# Fitting a nanobody to a DUF2267 domain-containing protein

How does a binder cover an oily surface that has charges along its edge? This site on a DUF2267 domain-containing protein from Actinomycetes sets leucine, isoleucine and tyrosine beside arginine and acidic residues, mostly on helices. A nanobody must bury the nonpolar groups without leaving charges cut off from both water and partners.

Target sequence: MAFTGVDHLDHSIDTTNRWLDDLAKELGTEERREAYRALRGWLHTLRDRLTVQTGAHFAAQLPEIFRGVYYDGWSPSSVPMKYNREQYLDAFCDSSSIRGPAAAPALASVTRCMRRHLGRGALDHAFDQLPKDVRSLLDPGDRDAVSDTGNEAW

Starting nanobody: QVQLQESGGGLVQPGGSLRLSCAASGSSSGFVLMGWYRQDPGKGRELVALIESAHVAEYAGSVKGRFTISRDNAKNTVYLEMSSLKPEDTAVYYCNALGLDDDDHFTSFWGQGTQVTVSS

Backbone model:
């Protein structure tokens, strides 16, 4: 008896819902819809910044449902959108409905959640294609990069 | 409430064609995946075809080249064009749509099923 198609779908659904629960916790929200909007905005903004080839490689690592979200509304003839840092934030805000000073922290929160579930190295190929200031926005993992000897000189 | 309404099933001779339709309603966020599954009596459901909102389709090997899935995102409707039908294709065909429920969990929504019978 072959239930493999249905069993695969059930596994994908369960995985996706666990990721959303984890993301809601990371964002400090009880509103699951807010977590979904943040995730969707993160995926769409990254998708639109990547070339078709790099984007396809990245999307292949996503759970099936998030790959569907990634490609929703995608226009391959329009990518890559060559966002600078501020344009990237604006695109994310528009897509996620997150506004103001919450936007950059939300991007960082989604990145941390994605690394936790995909594995640490899974995002590196896609992120290597980004301008440094956009990458720092998504992955401020270098927050300890501020030197202890920092320029406190007189 | 999400509701799926299927149509297009029936009796057809081997080598014949049918077109199934399934209209989904009741979701404010749309559906990221839509598809068709089928089930023989006393057996489990098996995947026939899936289609993403970007129109990327996936097919079971047994129907590849004979069936075509398509979707109309504006109408939240998925179609299955079945050609070169064989007696082995006889089954109840179920529409599936995957999207967010009222608690914003991803879940599958299923139609009631439509019978396809391929027989001389």
């Amino acid at each position: 008896m072959a239930f493999t198609g249905v069993d695969h779908l059930d596994h994908s659904i369960d995985t996706t819902n666990r990721w959303l629960d984890d993301l809601a916790k990371e964002l400090g929200t009880e509103e699951r819809r807010e977590a979904y909007r943040a995730l969707r905005g993160w995926l769409h903004t990254l998708r639109d910044r990547l070339t078709v080839q790099t984007g396809a490689h990245f999307a292949a690592q996503l759970p099936e449902i998030f790959r569907g979200v990634y490609y929703d509304g995608w226009s391959p003839s329009s990518v890559p959108m060559k966002y600078n840092r501020e344009q990237y934030l604006d695109a994310f805000c528009d897509s996620s409905s997150i506004r103001g000073p919450a936007a950059a922290p939300a991007l960082a929160s989604v990145t941390r959640c994605m690394r936790r579930h995909l594995g640490r190295g899974a995002l590196d190929h896609a992120f290597d294609q980004l301008p440094k200031d956009v990458r720092s926005l998504l992955d401020p993992g270098d927050r300890d990069a501020v030197s202890d000897t920092g320029n406190e000189a007189w | 409430q999400v509701q799926l309404q299927e149509s297009g099933g029936g009796l057809v001779q081997p080598g014949g064609s049918l077109r199934l339709s399934c209209a989904a309603s009741g979701s404010s966020s749309g559906f990221v995946l839509m598809g068709w599954y089928r089930q023989d009596p006393g057996k489990g459901r098996e995947l026939v075809a899936l289609i993403e909102s970007a129109h990327v389709a996936e097919y079971a090997g047994s129907v590849k080249g004979r069936f075509t899935i398509s979707r109309d995102n504006a109408k939240n409707t998925v179609y299955l064009e079945m050609s070169s039908l064989k007696p082995e294709d006889t089954a109840v065909y179920y529409c599936n749509a995957l999207g967010l429920d009222d608690d914003d969990h991803f879940t599958s929504f299923w139609g009631q099923g439509t019978q396809v019978t391929v027989s001389s």

All structures and outcomes here come from computational predictions of the interface, and none is measured. Numbering runs sequentially along each chain and follows no antibody scheme. Every replacement is in the binder, and each design is compared with the current lead, initially the starting nanobody.

## S53→R and L98→Y

In CDR2, S53 hydrogen-bonds to target D72; in CDR3, L98 rests against target I13 and I65. What happens when both grow?

Result: Predicted binding is weaker, and the binder's placement is uncertain. Arginine could in principle pair with aspartate, but either larger side chain may lack room.

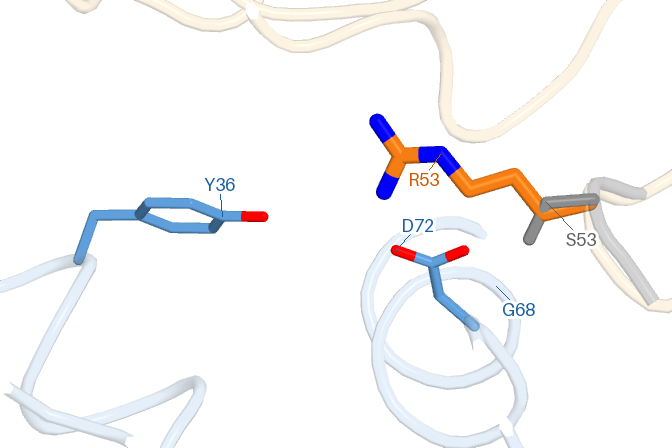
S53→R overlaid on the lead's pose, with the old side chain gray, the new one orange, and target Y36, G68 and D72 blue. These views use one predicted model apiece and draw its polar contacts as dashes; the text follows the consensus of the predictions, so the two can differ.

## L100→E

L100 in CDR3 lies against target Y36. How does glutamate fare there?

Result: The replacement is predicted to destabilize the complex. No reliable contacts emerge, but a carboxylate probably suits the aromatic ring less well than leucine's hydrocarbon does.

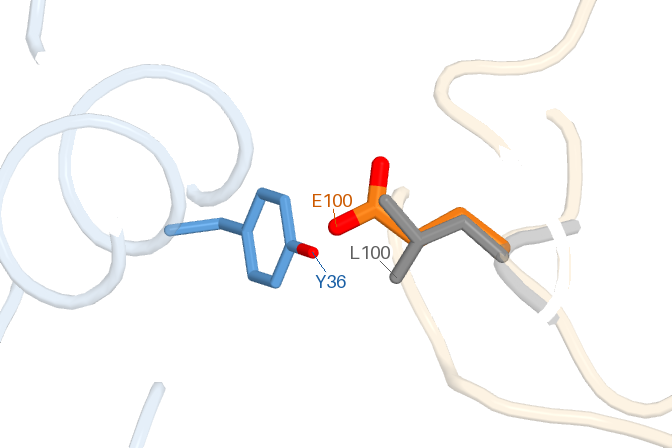
L100→E beside target Y36.

## F106→N

F106 in CDR3 nestles among target T16, L20, Y36 and I65, while its backbone hydrogen-bonds to target N17. What does a small amide do here?

Result: Predicted binding is reduced, with no dependable pose. Asparagine has the same backbone, so the likely cost is the ring's buried surface.

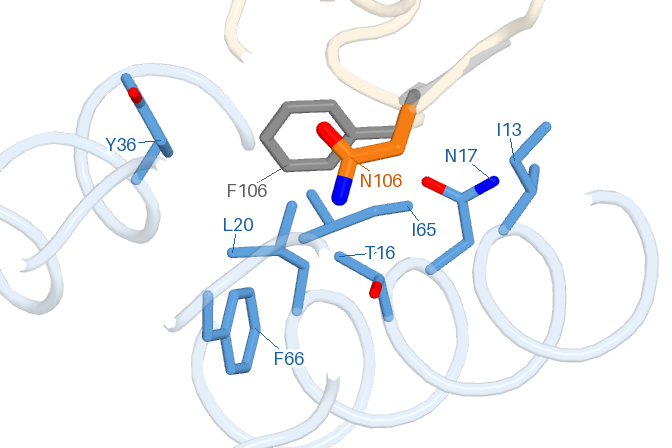
F106→N overlaid on the lead's pose, among target T16, N17, L20, Y36 and I65.

## F106→L

And if F106 gives way to leucine, which stays nonpolar, in that same pocket?

Result: This design is also less likely to bind, by the model. Its geometry is unresolved, but the outcome suggests that size or shape matters alongside hydrophobicity.

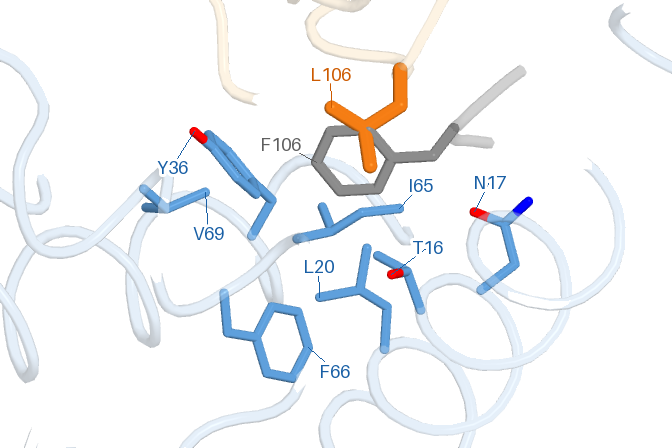
F106→L among target T16, L20, Y36 and I65.

## S108→A

S108 in CDR3 only grazes target L9 and I13. Does removing its hydroxyl matter?

Result: Predicted binding is stronger, and this becomes the current lead. Alanine touches those residues just as lightly, but binder framework residue W110 now meets target L9. Losing the hydroxyl may let this stretch settle differently against the nonpolar patch.

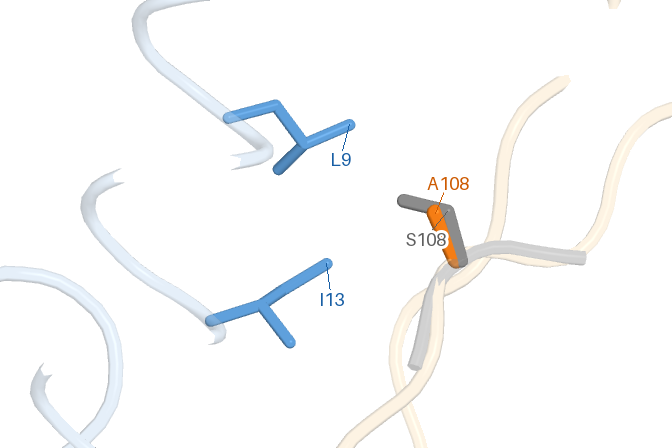
S108→A near target L9 and I13.

## E52→D, S53→T and L98→G

E52 in CDR2 touches target G68, S53 bonds to target D72, and L98 now contacts target L9 and I65. What comes of a shorter acid, an added methyl and a deleted side chain?

Result: Predicted binding is reduced, and the model cannot place the binder securely. Glycine may leave a cavity and loosen CDR3, though its effect is not isolated.

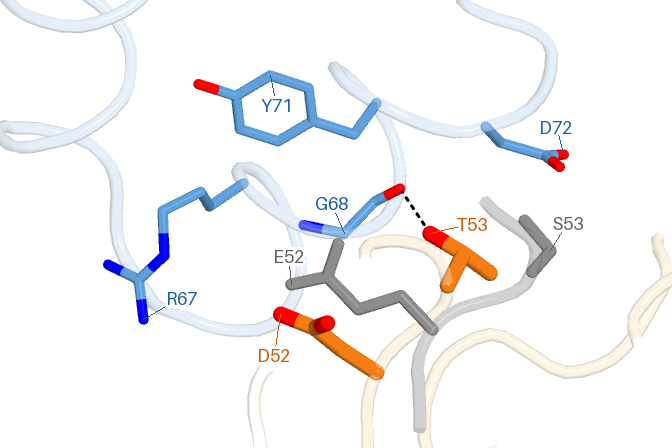
S53→T and E52→D near target R67, G68, Y71 and D72.

## D104→K and F106→R

D104 in CDR3 contacts target R32 and forms a salt bridge with target R33. F106 occupies the pocket beside target L20. How does the site respond to two positive charges?

Result: Predicted binding is far weaker. Without a trustworthy structure, we can only infer that lysine repels the target's arginines, that a charge is costly in the pocket, or both.

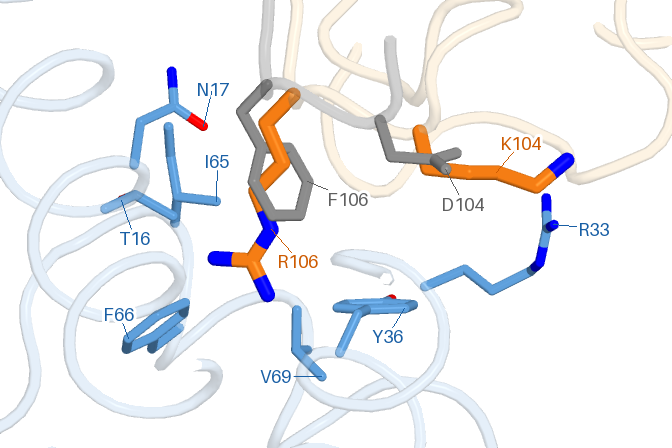
F106→R and D104→K overlaid on the lead's pose, near target T16, R33, Y36 and I65.

## L100→N, H105→Q and A108→Y

L100 meets target Y36, H105 in CDR3 touches target N17 and hydrogen-bonds to target R32, and A108 brushes target L9 and I13. What about two amides and a large ring?

Result: Together they are predicted to destabilize the complex greatly, leaving the new contacts unclear. Asparagine may sacrifice nonpolar contact, and tyrosine may crowd position 108.

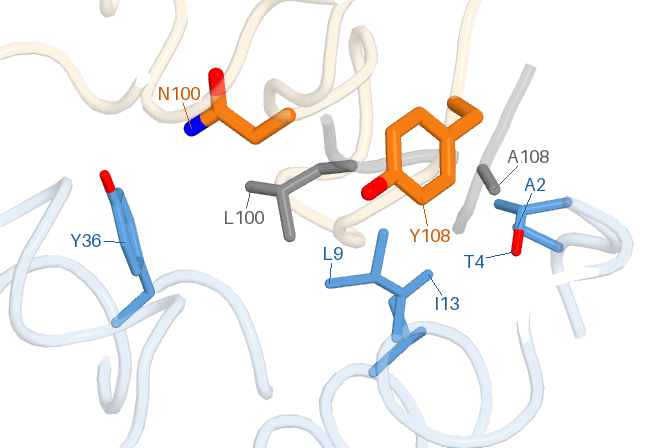
A108→Y and L100→N with target T4, L9, I13 and Y36.

## V32→G, L50→E and E52→D

V32 in CDR1 covers target G68 and V69. In CDR2, L50 skims target E64 and E52 touches target G68. What follows from trimming two side chains and adding an acid?

Result: By the model, this design is much less likely to bind, and it finds no settled orientation. Lost valine packing and repulsion from target E64 are both plausible causes.

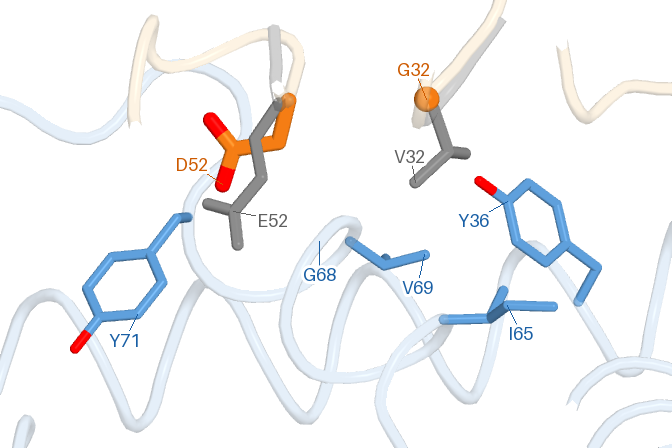
E52→D and V32→G overlaid on the lead's pose, near target G68, V69 and Y71.

## A54→V, L98→Y and H105→W

A54 in CDR2 contacts target Y71, L98 meets target L9 and I65, and H105 lies against target N17 and R32. Suppose all three get bigger?

Result: Predicted binding is sharply reduced, with no reliable arrangement to inspect. Added surface helps only where it fits, and crowding at 98 is one possible explanation.

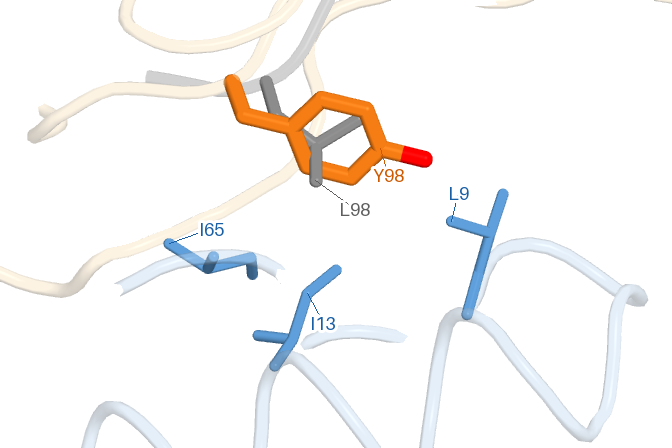
L98→Y beside target L9, I13 and I65.

## S53→Y and F106→D

S53 bonds to target D72, and F106 sits among target T16, L20, Y36 and I65. What if the first gains a ring while the second trades its ring for an acid?

Result: Predicted binding is much weaker. The pose is uncertain, but aspartate in a largely nonpolar pocket is a likely contributor, since stripping water from a charge is expensive.

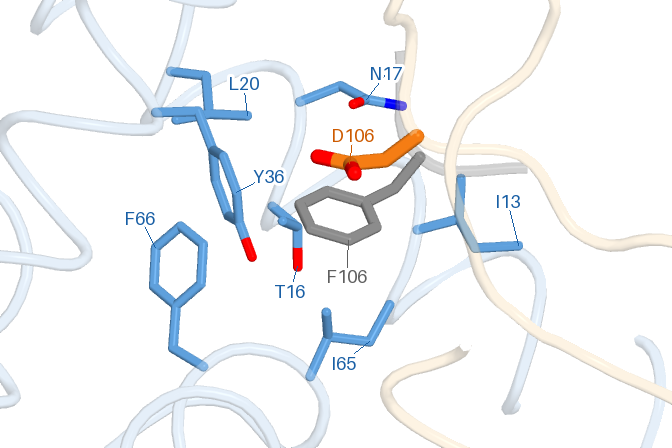
F106→D overlaid on the lead's pose, among target T16, L20, Y36 and I65.

## L100→D and A108→D

L100 leans on target Y36, while A108 lightly touches target L9 and I13. How do two aspartates compare?

Result: The pair is predicted to destabilize the complex severely. Their contacts cannot be assigned, though both charges would presumably face hydrocarbon that offers little in exchange for water.

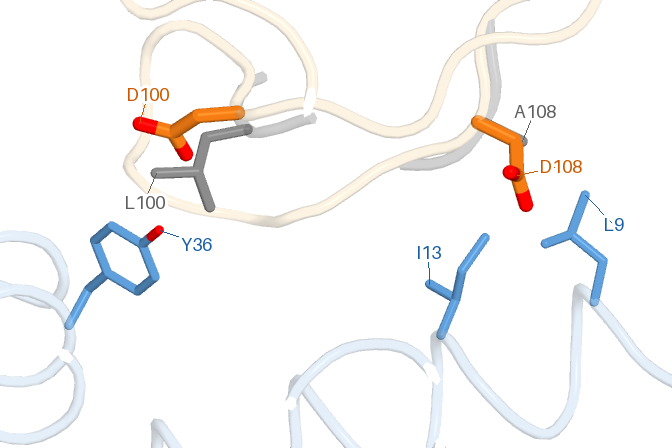
A108→D and L100→D overlaid on the lead's pose, near target L9, I13 and Y36.

## L98→F and F106→Y

L98 touches target L9 and I65, and F106 reaches target L20 and Y36. What do two chemically conservative replacements bring?

Result: Predicted binding is greatly reduced, and no convincing pose appears. The ring at 98 may be too bulky, or the new hydroxyl at 106 may lack a partner.

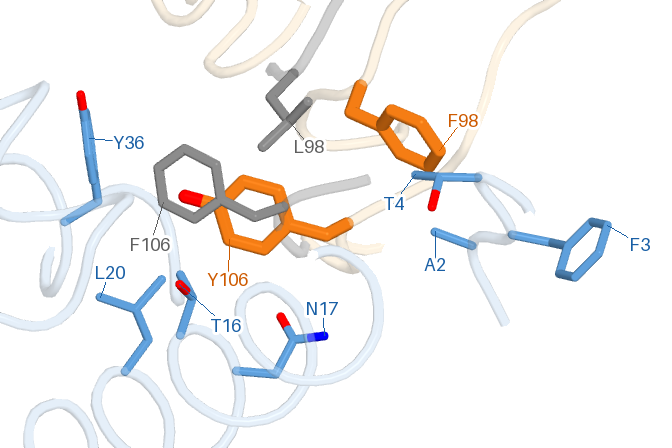
F106→Y and L98→F with target F3, T16, N17, L20 and Y36.

## S53→N, L98→E and F106→I

S53 bonds to target D72, while L98 and F106 both contact target I65. Where do an amide, an acid and a branched hydrocarbon take us?

Result: The model makes binding far less likely and leaves the geometry in doubt. A buried charge at 98 and an underfilled pocket at 106 could each contribute.

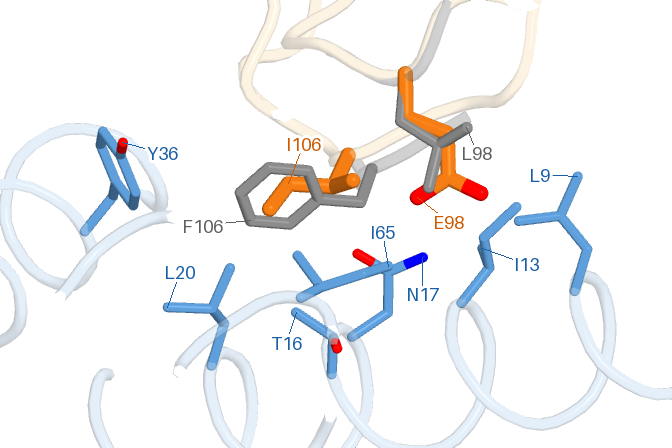
F106→I and L98→E overlaid on the lead's pose, near target L9, I13, L20 and I65.

## F31→I, E52→M and A108→S

F31 in CDR1 has no consistent target contact, E52 touches target G68, and A108 grazes target L9 and I13. What happens with isoleucine, methionine and a return to serine?

Result: Predicted binding is far stronger, and all three replacements pass into the current lead. M52 lies along target R67, G68 and Y71. Binder I31 makes no lasting contact, and S108 only brushes target T4 and I13.

Nearby, binder S53 gives up its bond to target D72 and takes over from binder A54 against target Y71. Binder H55 gains target W74 and P76, while H105 loses its hydrogen bond to target R32. Methionine's flexible, uncharged chain plausibly helps CDR2 settle on this aromatic surface, although no design tests it alone.

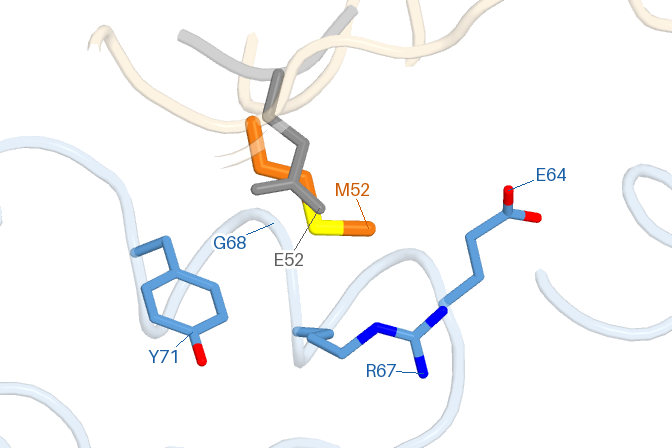
E52→M with target E64, R67, G68 and Y71.

## E58→Y, L98→F and L100→F

In the current lead, E58 in CDR2 forms a salt bridge with target R67, L98 contacts target L9, I13 and I65, and L100 meets target Y36. What do three aromatic rings do?

Result: Predicted binding is much weaker, and the binder shifts. F100 contacts target L20, R32, R33 and Y36, with a backbone hydrogen bond to R33, but Y58 and F98 find no steady partners. Binder M52 gains target V69 and D72 while losing R67, S53 regains its bond to target D72, and V32 leaves target V69. The local gains apparently cannot repay the losses elsewhere.

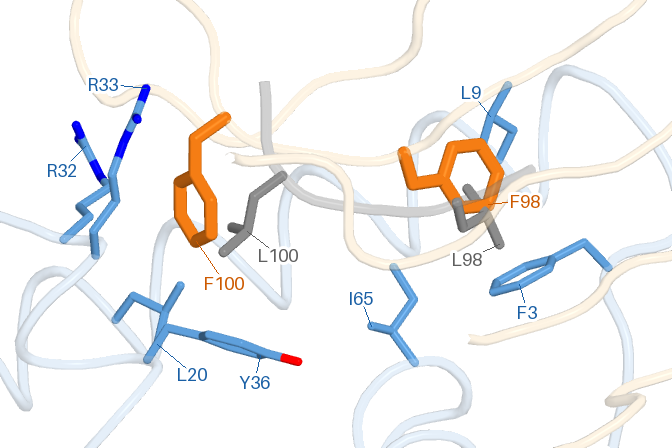
L100→F and L98→F with target L9, L20, R32, R33, Y36 and I65.

## L98→V and H105→Y

L98 sits against target L9, I13 and I65, and H105 against target N17 and R32. What if one shrinks while the other grows?

Result: Predicted binding is improved, making this the current lead. V98 keeps target I13 and I65, and Y105 keeps both of histidine's partners. Binder Y37, L50 and T107 gain target T4, L9 and F3, respectively, while binder L33, F106 and W110 lose target E64, F66 and L9. Valine may permit a closer fit, or tyrosine may offer arginine a broader face; the contacts do not decide between them.

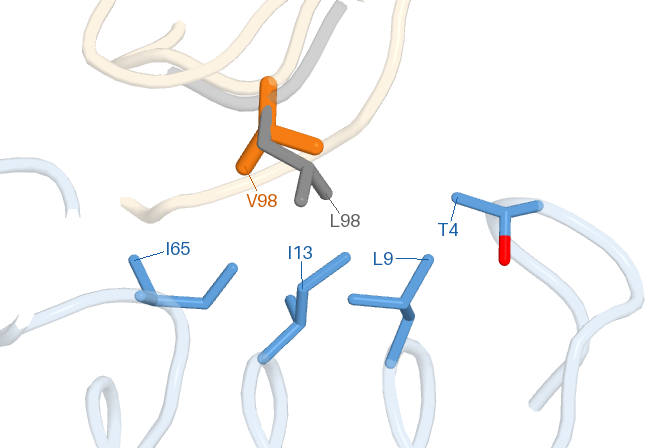
L98→V with target T4, L9, I13 and I65.

## F31→I, E52→M, L98→V and H105→Y together

This last lead is the best design overall, with a confidently modelled interface and far stronger predicted binding than the start. Position 108 is back to its original serine.

Final nanobody: QVQLQESGGGLVQPGGSLRLSCAASGSSSGIVLMGWYRQDPGKGRELVALIMSAHVAEYAGSVKGRFTISRDNAKNTVYLEMSSLKPEDTAVYYCNAVGLDDDDYFTSFWGQGTQVTVSS

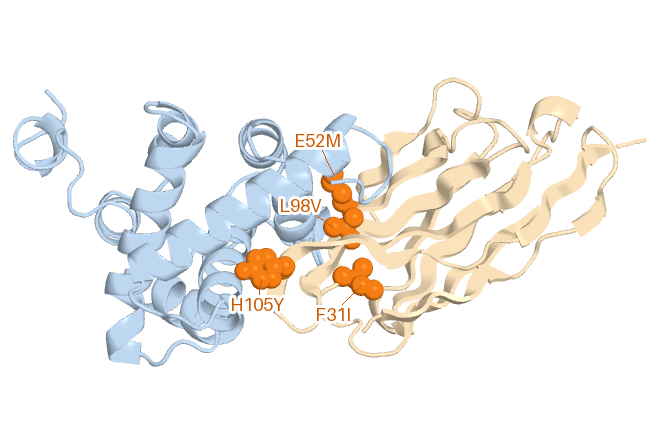
The final complex, with the target pale blue, the binder pale orange, and side chains that differ from the start as orange spheres.

## What does this target want from a binder?

The predictions favor a nonpolar center on CDR3. The clearest evidence, from single replacements, supports phenylalanine at 106, among target T16, L20, Y36 and I65, and leucine over glutamate at 100, against target Y36. Combined replacements suggest a modest aliphatic side chain at 98, methionine at 52 along target R67, G68 and Y71, and valine at 32 over target V69.

At the rim, the favored design keeps an acid at 104 paired with target R33 and a ring at 105 beside target R32. Position 108 stays small: in the final model, binder S108 and W110 both hydrogen-bond to the backbone of target F3.

The predictions argue against charges at 98, 100, 106 or 108, a positive charge at 104, and rings or glycine at 98, though most of those warnings rest on replacements made together. They favor nonpolar side chains sized to the available space, with charges kept at the edge.